Improving a minibinder against a Tae4 family amidase

The target is a Tae4 family protein from Massilia, or possibly one domain of it. Such amidases are type VI secretion effectors that cut bacterial cell wall peptidoglycan. The site is made mostly of loops and offers a mix of nonpolar side chains, charged groups and exposed backbone. The binder is a 65-residue protein with three helices.

Target sequence: MKPSYAQVLQHFPAHTSRHELYSEIGWDDLSNNPAYMNTCAVRMSYGLLRAGVPLPGARIKAKSGPLAGKYIEPGQAKLSEILKIVWGKPEVYPDEDAARVGIGDRTGVISFFRIGGGPIGHIDLIAQRPGSRFQDCARTCYWAAKPIWFWPLN

Starting binder: MTLPEKAYKEFKQKAANATDEEKKKLFTELARMYDRLSKTGSMTEEEKKKLYELLMRAFGLIDDN

Every structure and outcome here is computed, and none has been measured in the laboratory.

At the start, the binder's first helix lies along target residues T140 to K146. Its second helix meets I115 and G116, its third covers I120 and N38, and its acidic tail reaches R18, R43 and R139. Each mutant is made from the best design so far and compared with it.

The first mutant is G60→P, in the third helix, where the glycine backbone hydrogen bonds to target R18. Predicted binding is sharply reduced, and the model finds no dependable placement for the binder. Proline lacks an amide hydrogen and restricts the backbone, so it probably distorts this end of the helix.

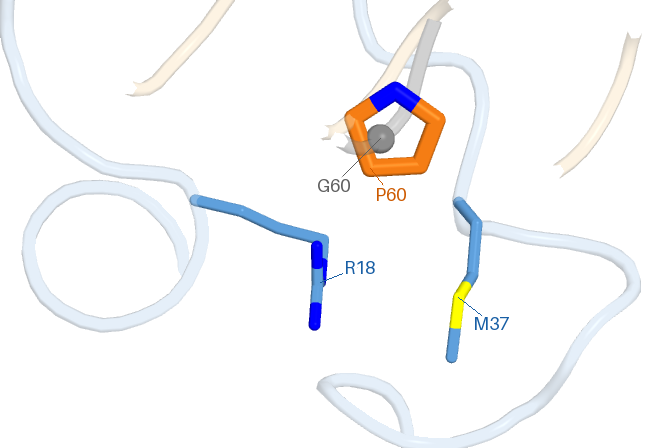
G60→P near target R18 and M37, with the old residue in gray, the new one in orange and target residues in blue. Throughout, dashed lines are the polar contacts of just the one model drawn; the description keeps to bonds found in a majority of the models.

K6→N changes a first-helix lysine that forms a salt bridge with target E96 and rests against W143 and A144. Predicted binding is essentially unchanged, and the lysine stays. The shorter asparagine only grazes A144, which suggests that the salt bridge adds little, as is common for ion pairs exposed to water.

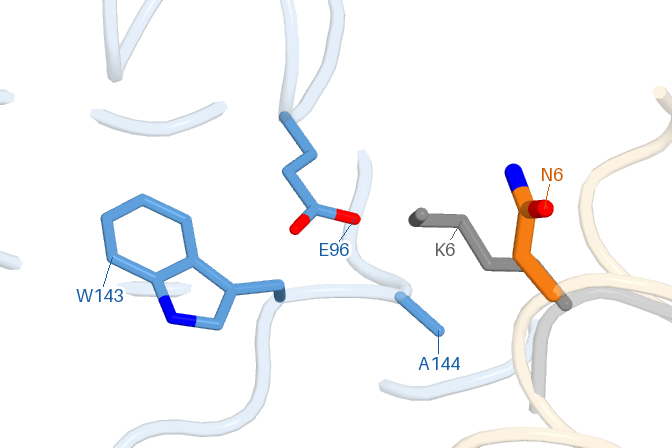
K6→N with target E96, W143 and A144.

Further along that helix, F11→D replaces a ring that leans on target Y142. By the model, this mutant is much less likely to bind, and its position on the target is uncertain. Aspartate gives up the aromatic contact and puts a charge where it is probably costly to bury.

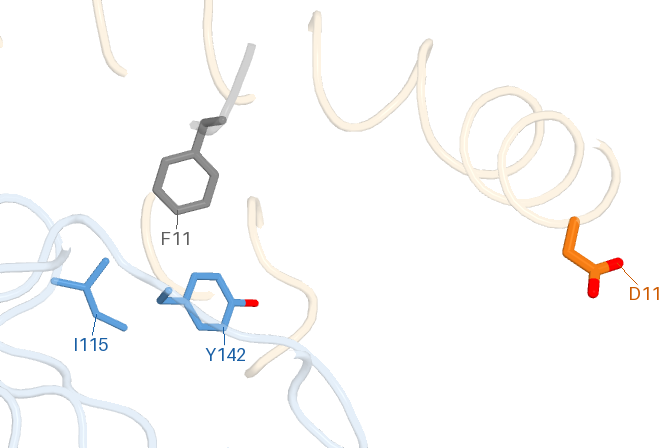
F11→D, laid onto the earlier design's pose, with target I115 and Y142.

In the third helix, L55→Y alters a leucine that touches target I120. Predicted binding is greatly reduced, with no reliable complex to inspect. A long, rigid tyrosine may not fit where leucine meets this loop.

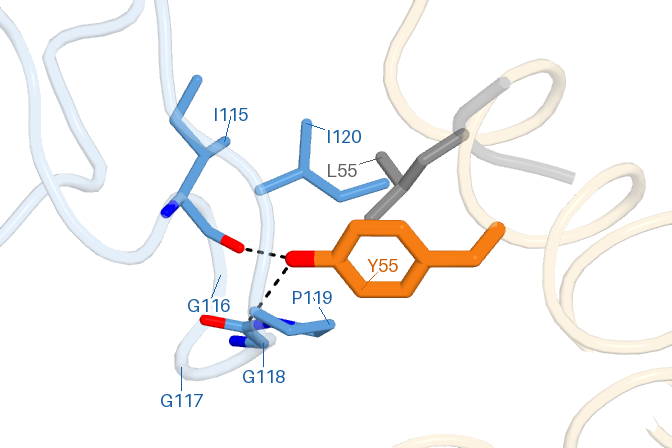
L55→Y beside the target loop from I115 to I120.

Y34→S changes the second-helix tyrosine that hydrogen bonds to the backbone of target I115 and covers G116. The model rates the mutant less likely to bind and cannot place it firmly. Serine keeps a hydroxyl, but it is presumably too short to reach the loop and has no ring to lay over the glycine.

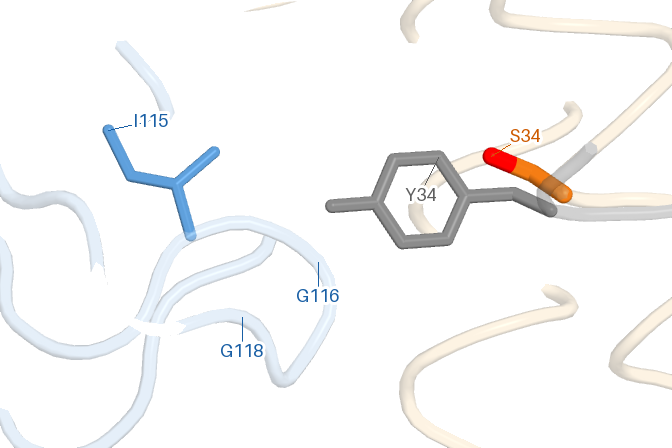
Y34→S with target I115, G116 and G118.

The next mutant combines F11→M, at the contact with target Y142, and L51→A, at a third-helix position with no consistent target contact. Predicted binding is strongly reduced, and no trustworthy pose emerges. Methionine may be a poor substitute for a flat ring, or alanine may loosen the binder's own packing. The two effects cannot be separated.

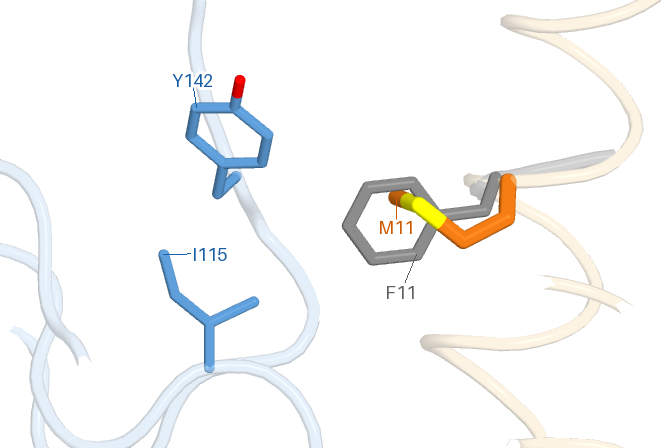
F11→M, laid onto the earlier design's pose, with target I115 and Y142.

L37→T changes a second-helix leucine that only brushes target G116. Predicted binding stays about level, so leucine is retained. Threonine makes no lasting contact, while binder D63 gains one with target R18. Position 37 appears to contribute little to the interface.

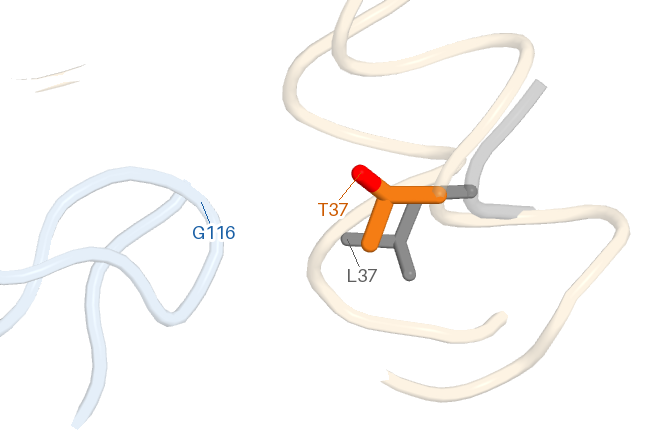
L37→T near target G116.

With E10→Y, the change falls on a first-helix glutamate that lies against target Y142 and W143 and hydrogen bonds to the backbone of W143 and A144. Predicted binding is reduced, and the pose becomes unreliable. A carboxylate is well suited to accepting bonds from backbone amides, an arrangement that tyrosine probably cannot reproduce.

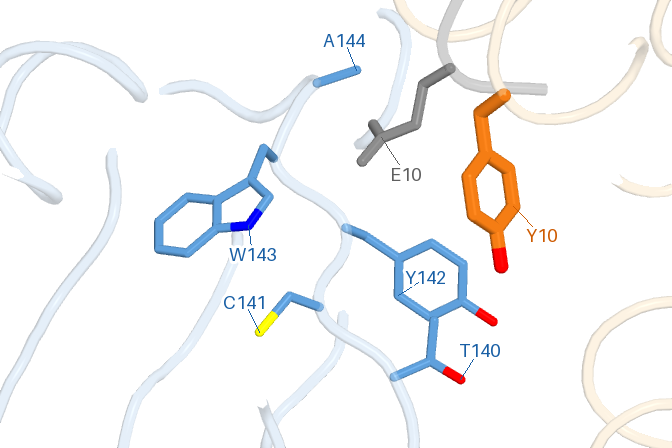
E10→Y along target residues T140 to A144.

F11→V puts a small, branched side chain in place of the ring beside target Y142. This mutant is less likely to bind, by the model, which settles on no clear arrangement. Valine is nonpolar, so greasiness alone seems insufficient here.

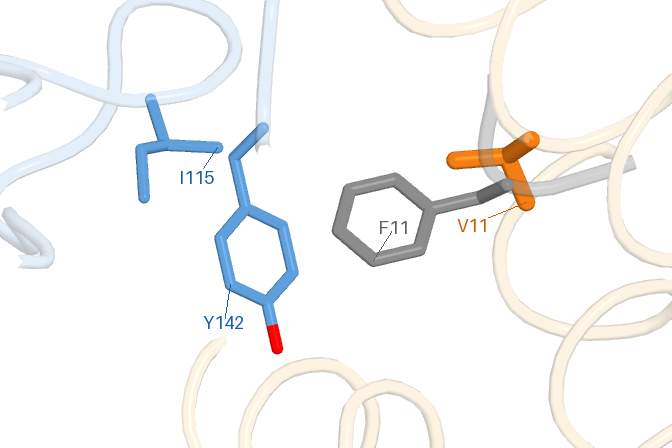
F11→V with target I115 and Y142.

Two first-helix changes come together in L3→Y and K14→A. The leucine sits against target G116 and A144 to K146, while the lysine touches Y142 and hydrogen bonds to T140 and the C141 backbone. Predicted binding is heavily reduced, leaving no credible pose. Tyrosine may crowd its site, and alanine cannot make the lysine's side-chain bonds, but either change or both could be responsible.

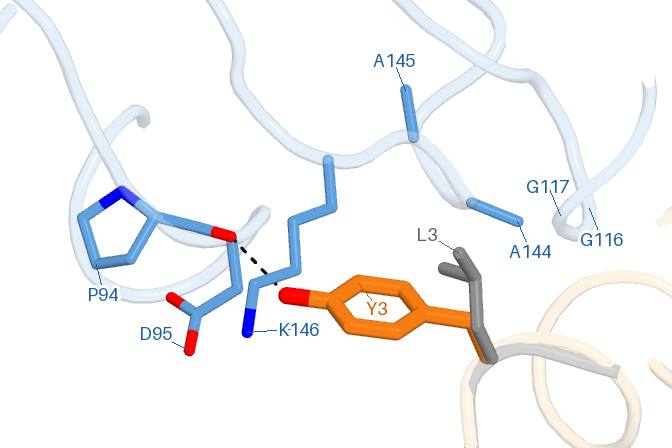
L3→Y with target G116, G117 and A144 to K146.

E10→N returns to the glutamate that grips the backbone of target W143 and A144. The result is reduced predicted binding. Asparagine only skims those residues, and binder K6 and D63 lose packing against target W143 and R43, respectively. Together with the tyrosine mutant, this suggests that the site needs glutamate's particular reach and charge.

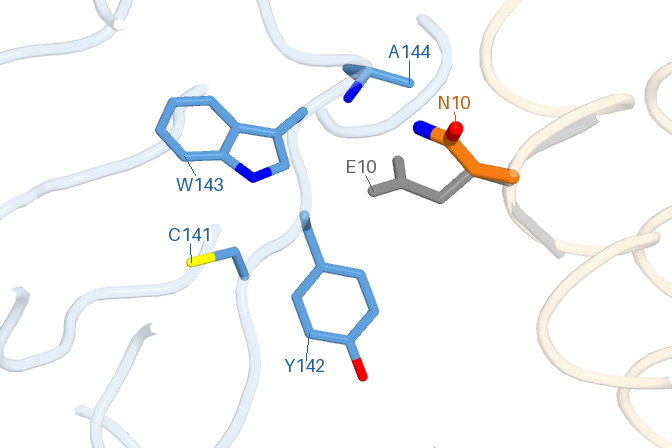
E10→N with target C141 to A144.

A7→I and M56→I are tried as a pair. The first-helix alanine lightly touches target G116 and A144, and the third-helix methionine lies across A35, N38 and I120. The model finds binding far less likely and gives no firm pose. Isoleucine could be too bulky at position 7 or badly shaped for position 56, and this mutant cannot tell us which.

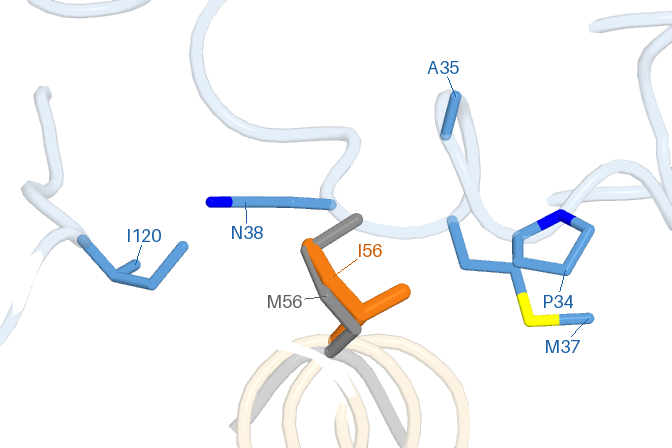
M56→I with target A35, M37, N38 and I120.

F11→Y adds just a hydroxyl to the ring that meets target Y142. Predicted binding is reduced by a wide margin, and the binder has no well-defined placement. Since aspartate, valine and tyrosine each fall short on their own, the likely requirement is a snug, nonpolar space shaped for phenylalanine.

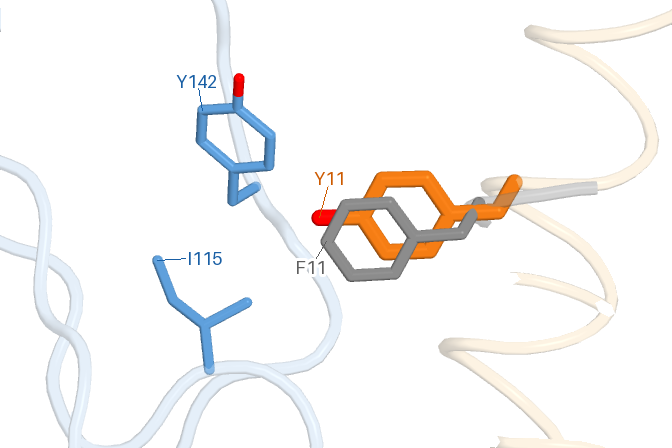
F11→Y with target I115 and Y142.

F59→Y makes the same addition in the third helix, where the ring contacts target N38, I120 and Y142. Predicted binding is reduced, again without a convincing complex. The pocket may have no room for a larger side chain, or no partner for a buried hydroxyl.

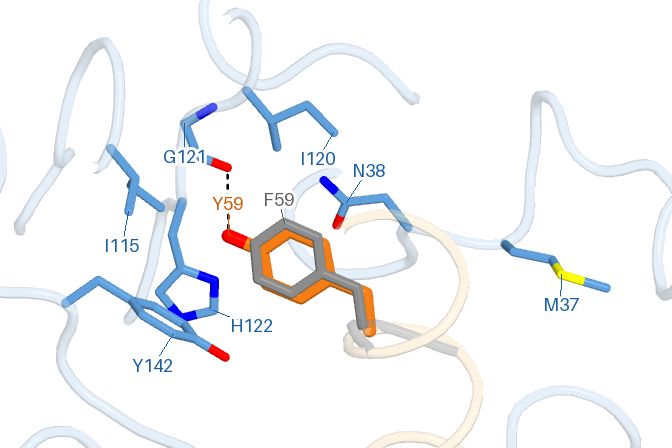
F59→Y among target N38, I115, I120, H122 and Y142.

M56→S shortens the side chain that spans target A35, N38 and I120. Predicted binding is greatly improved, and this becomes the best design so far. Serine nestles against M37 and N38. Binder L51 now reaches target P119, and F59 gains contact with I115 and a backbone hydrogen bond to T39, while binder D63 lets go of T39 and loses packing against R43. A small residue probably lets the third helix settle more closely, which the still bulky isoleucine would not have allowed.

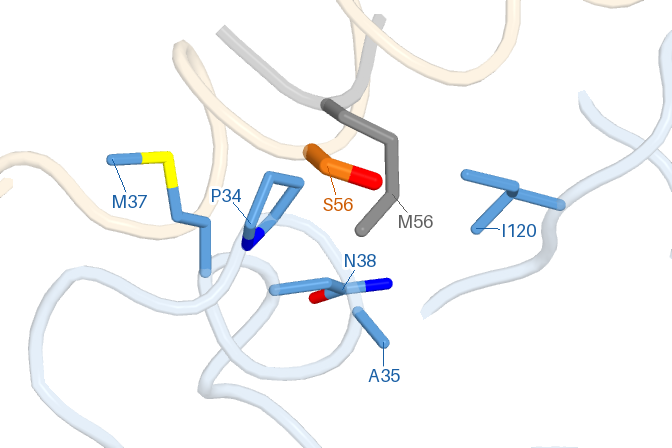
M56→S with target A35, M37, N38 and I120.

On this new background, L3→A is paired with N65→D. The leucine contacts target G116, A144 and A145, whereas the terminal asparagine has no regular partner. By the model, the mutant is much less likely to bind. Alanine keeps only G116, and aspartate finds no steady contact. Binder K6 slips off target E96 and W143, and E10 loses its bond to the W143 backbone, although binder P4, G60 and D63 pick up contacts. The pattern suggests a loosened first helix, but the extra charge in the tail may also matter.

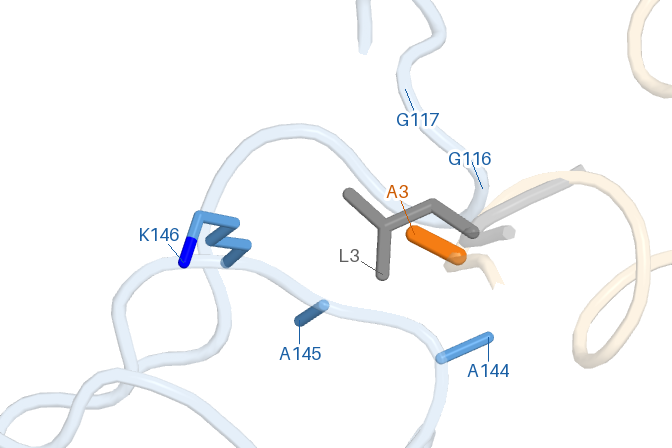
L3→A with target G116, G117 and A144 to K146.

F59→L changes the ring that now sits among target N38, I115, I120 and Y142, with its backbone bonded to T39 and R139. Predicted binding is improved, and the change is carried forward alongside S56. Leucine trades I120 for H122 and keeps the bond to R139 but not the one to T39. Elsewhere, binder S56 loses target N38, I62 loses T16, and D63 loses its salt bridge to R139. These losses do not explain the gain, but a pocket that prefers a compact nonpolar group would fit both this result and the tyrosine mutant.

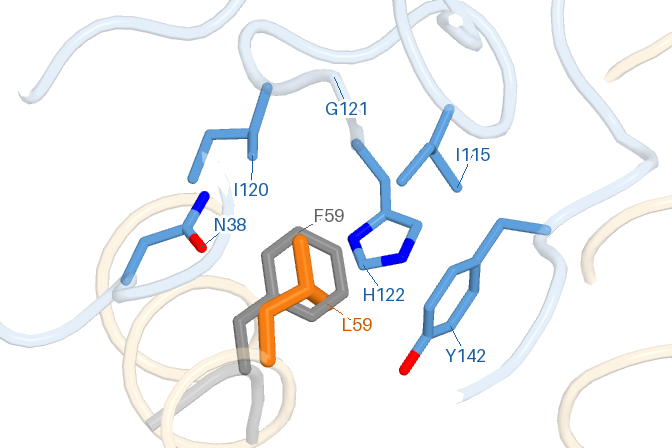
F59→L among target N38, I115, I120, H122 and Y142.

L59→I and L61→D then arrive together in the third helix. L59 touches target N38, I115, H122 and Y142, and both leucines bond to R139 through their backbones. The model makes this mutant more likely to bind, so both changes are kept. Isoleucine exchanges I115 for C40, and aspartate forms a salt bridge with R18. Binder L3, S56 and G60 gain contacts with target K146, N38 and T39, respectively. Binder F11 and Y52 lose I115 and P119, and Y34 loses its bond to the I115 backbone. Better pocket fit and charge pairing are both plausible reasons, and neither is tested alone.

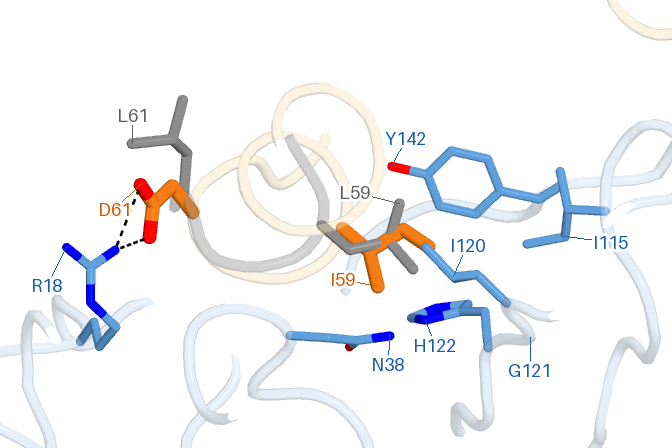
L59→I and L61→D with target R18, N38, I115, H122 and Y142.

This is the best design overall. It differs from the start by M56→S, F59→I and L61→D, its predicted binding is much improved, and the model places it with confidence.

Final binder: MTLPEKAYKEFKQKAANATDEEKKKLFTELARMYDRLSKTGSMTEEEKKKLYELLSRAIGDIDDN

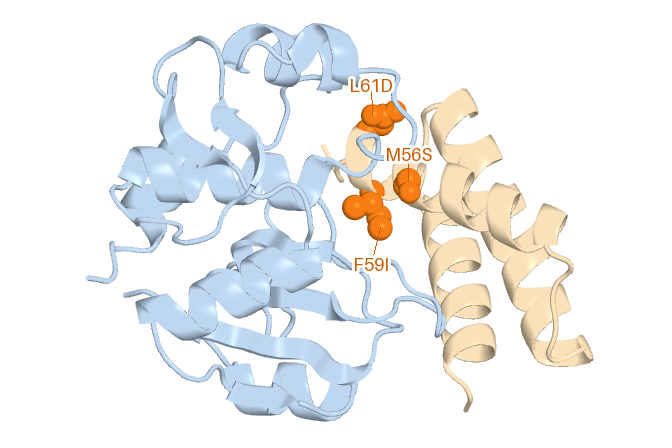
The whole final complex, with the target in pale blue, the binder in pale orange and the side chains that differ from the start as orange spheres.

For this target, the predictions favor a first helix with glutamate at position 10, bonded to the backbone of target W143 and A144, and phenylalanine at 11, against Y142. Binder L3 and K14 also look worth keeping, though they were changed only in pairs. The target loop from I115 to I120 suits tyrosine at binder position 34 and leucine at 55. Positions 6 and 37 appear more forgiving.

In the third helix, the predictions favor a small residue such as serine at 56 and a compact nonpolar one, leucine or isoleucine, at 59. An aspartate at 61 can pair with target R18, though its separate benefit is unknown. They argue against proline at 60, tyrosine at 10, 55 or 59, trimming E10 or Y34, and every replacement tried for F11.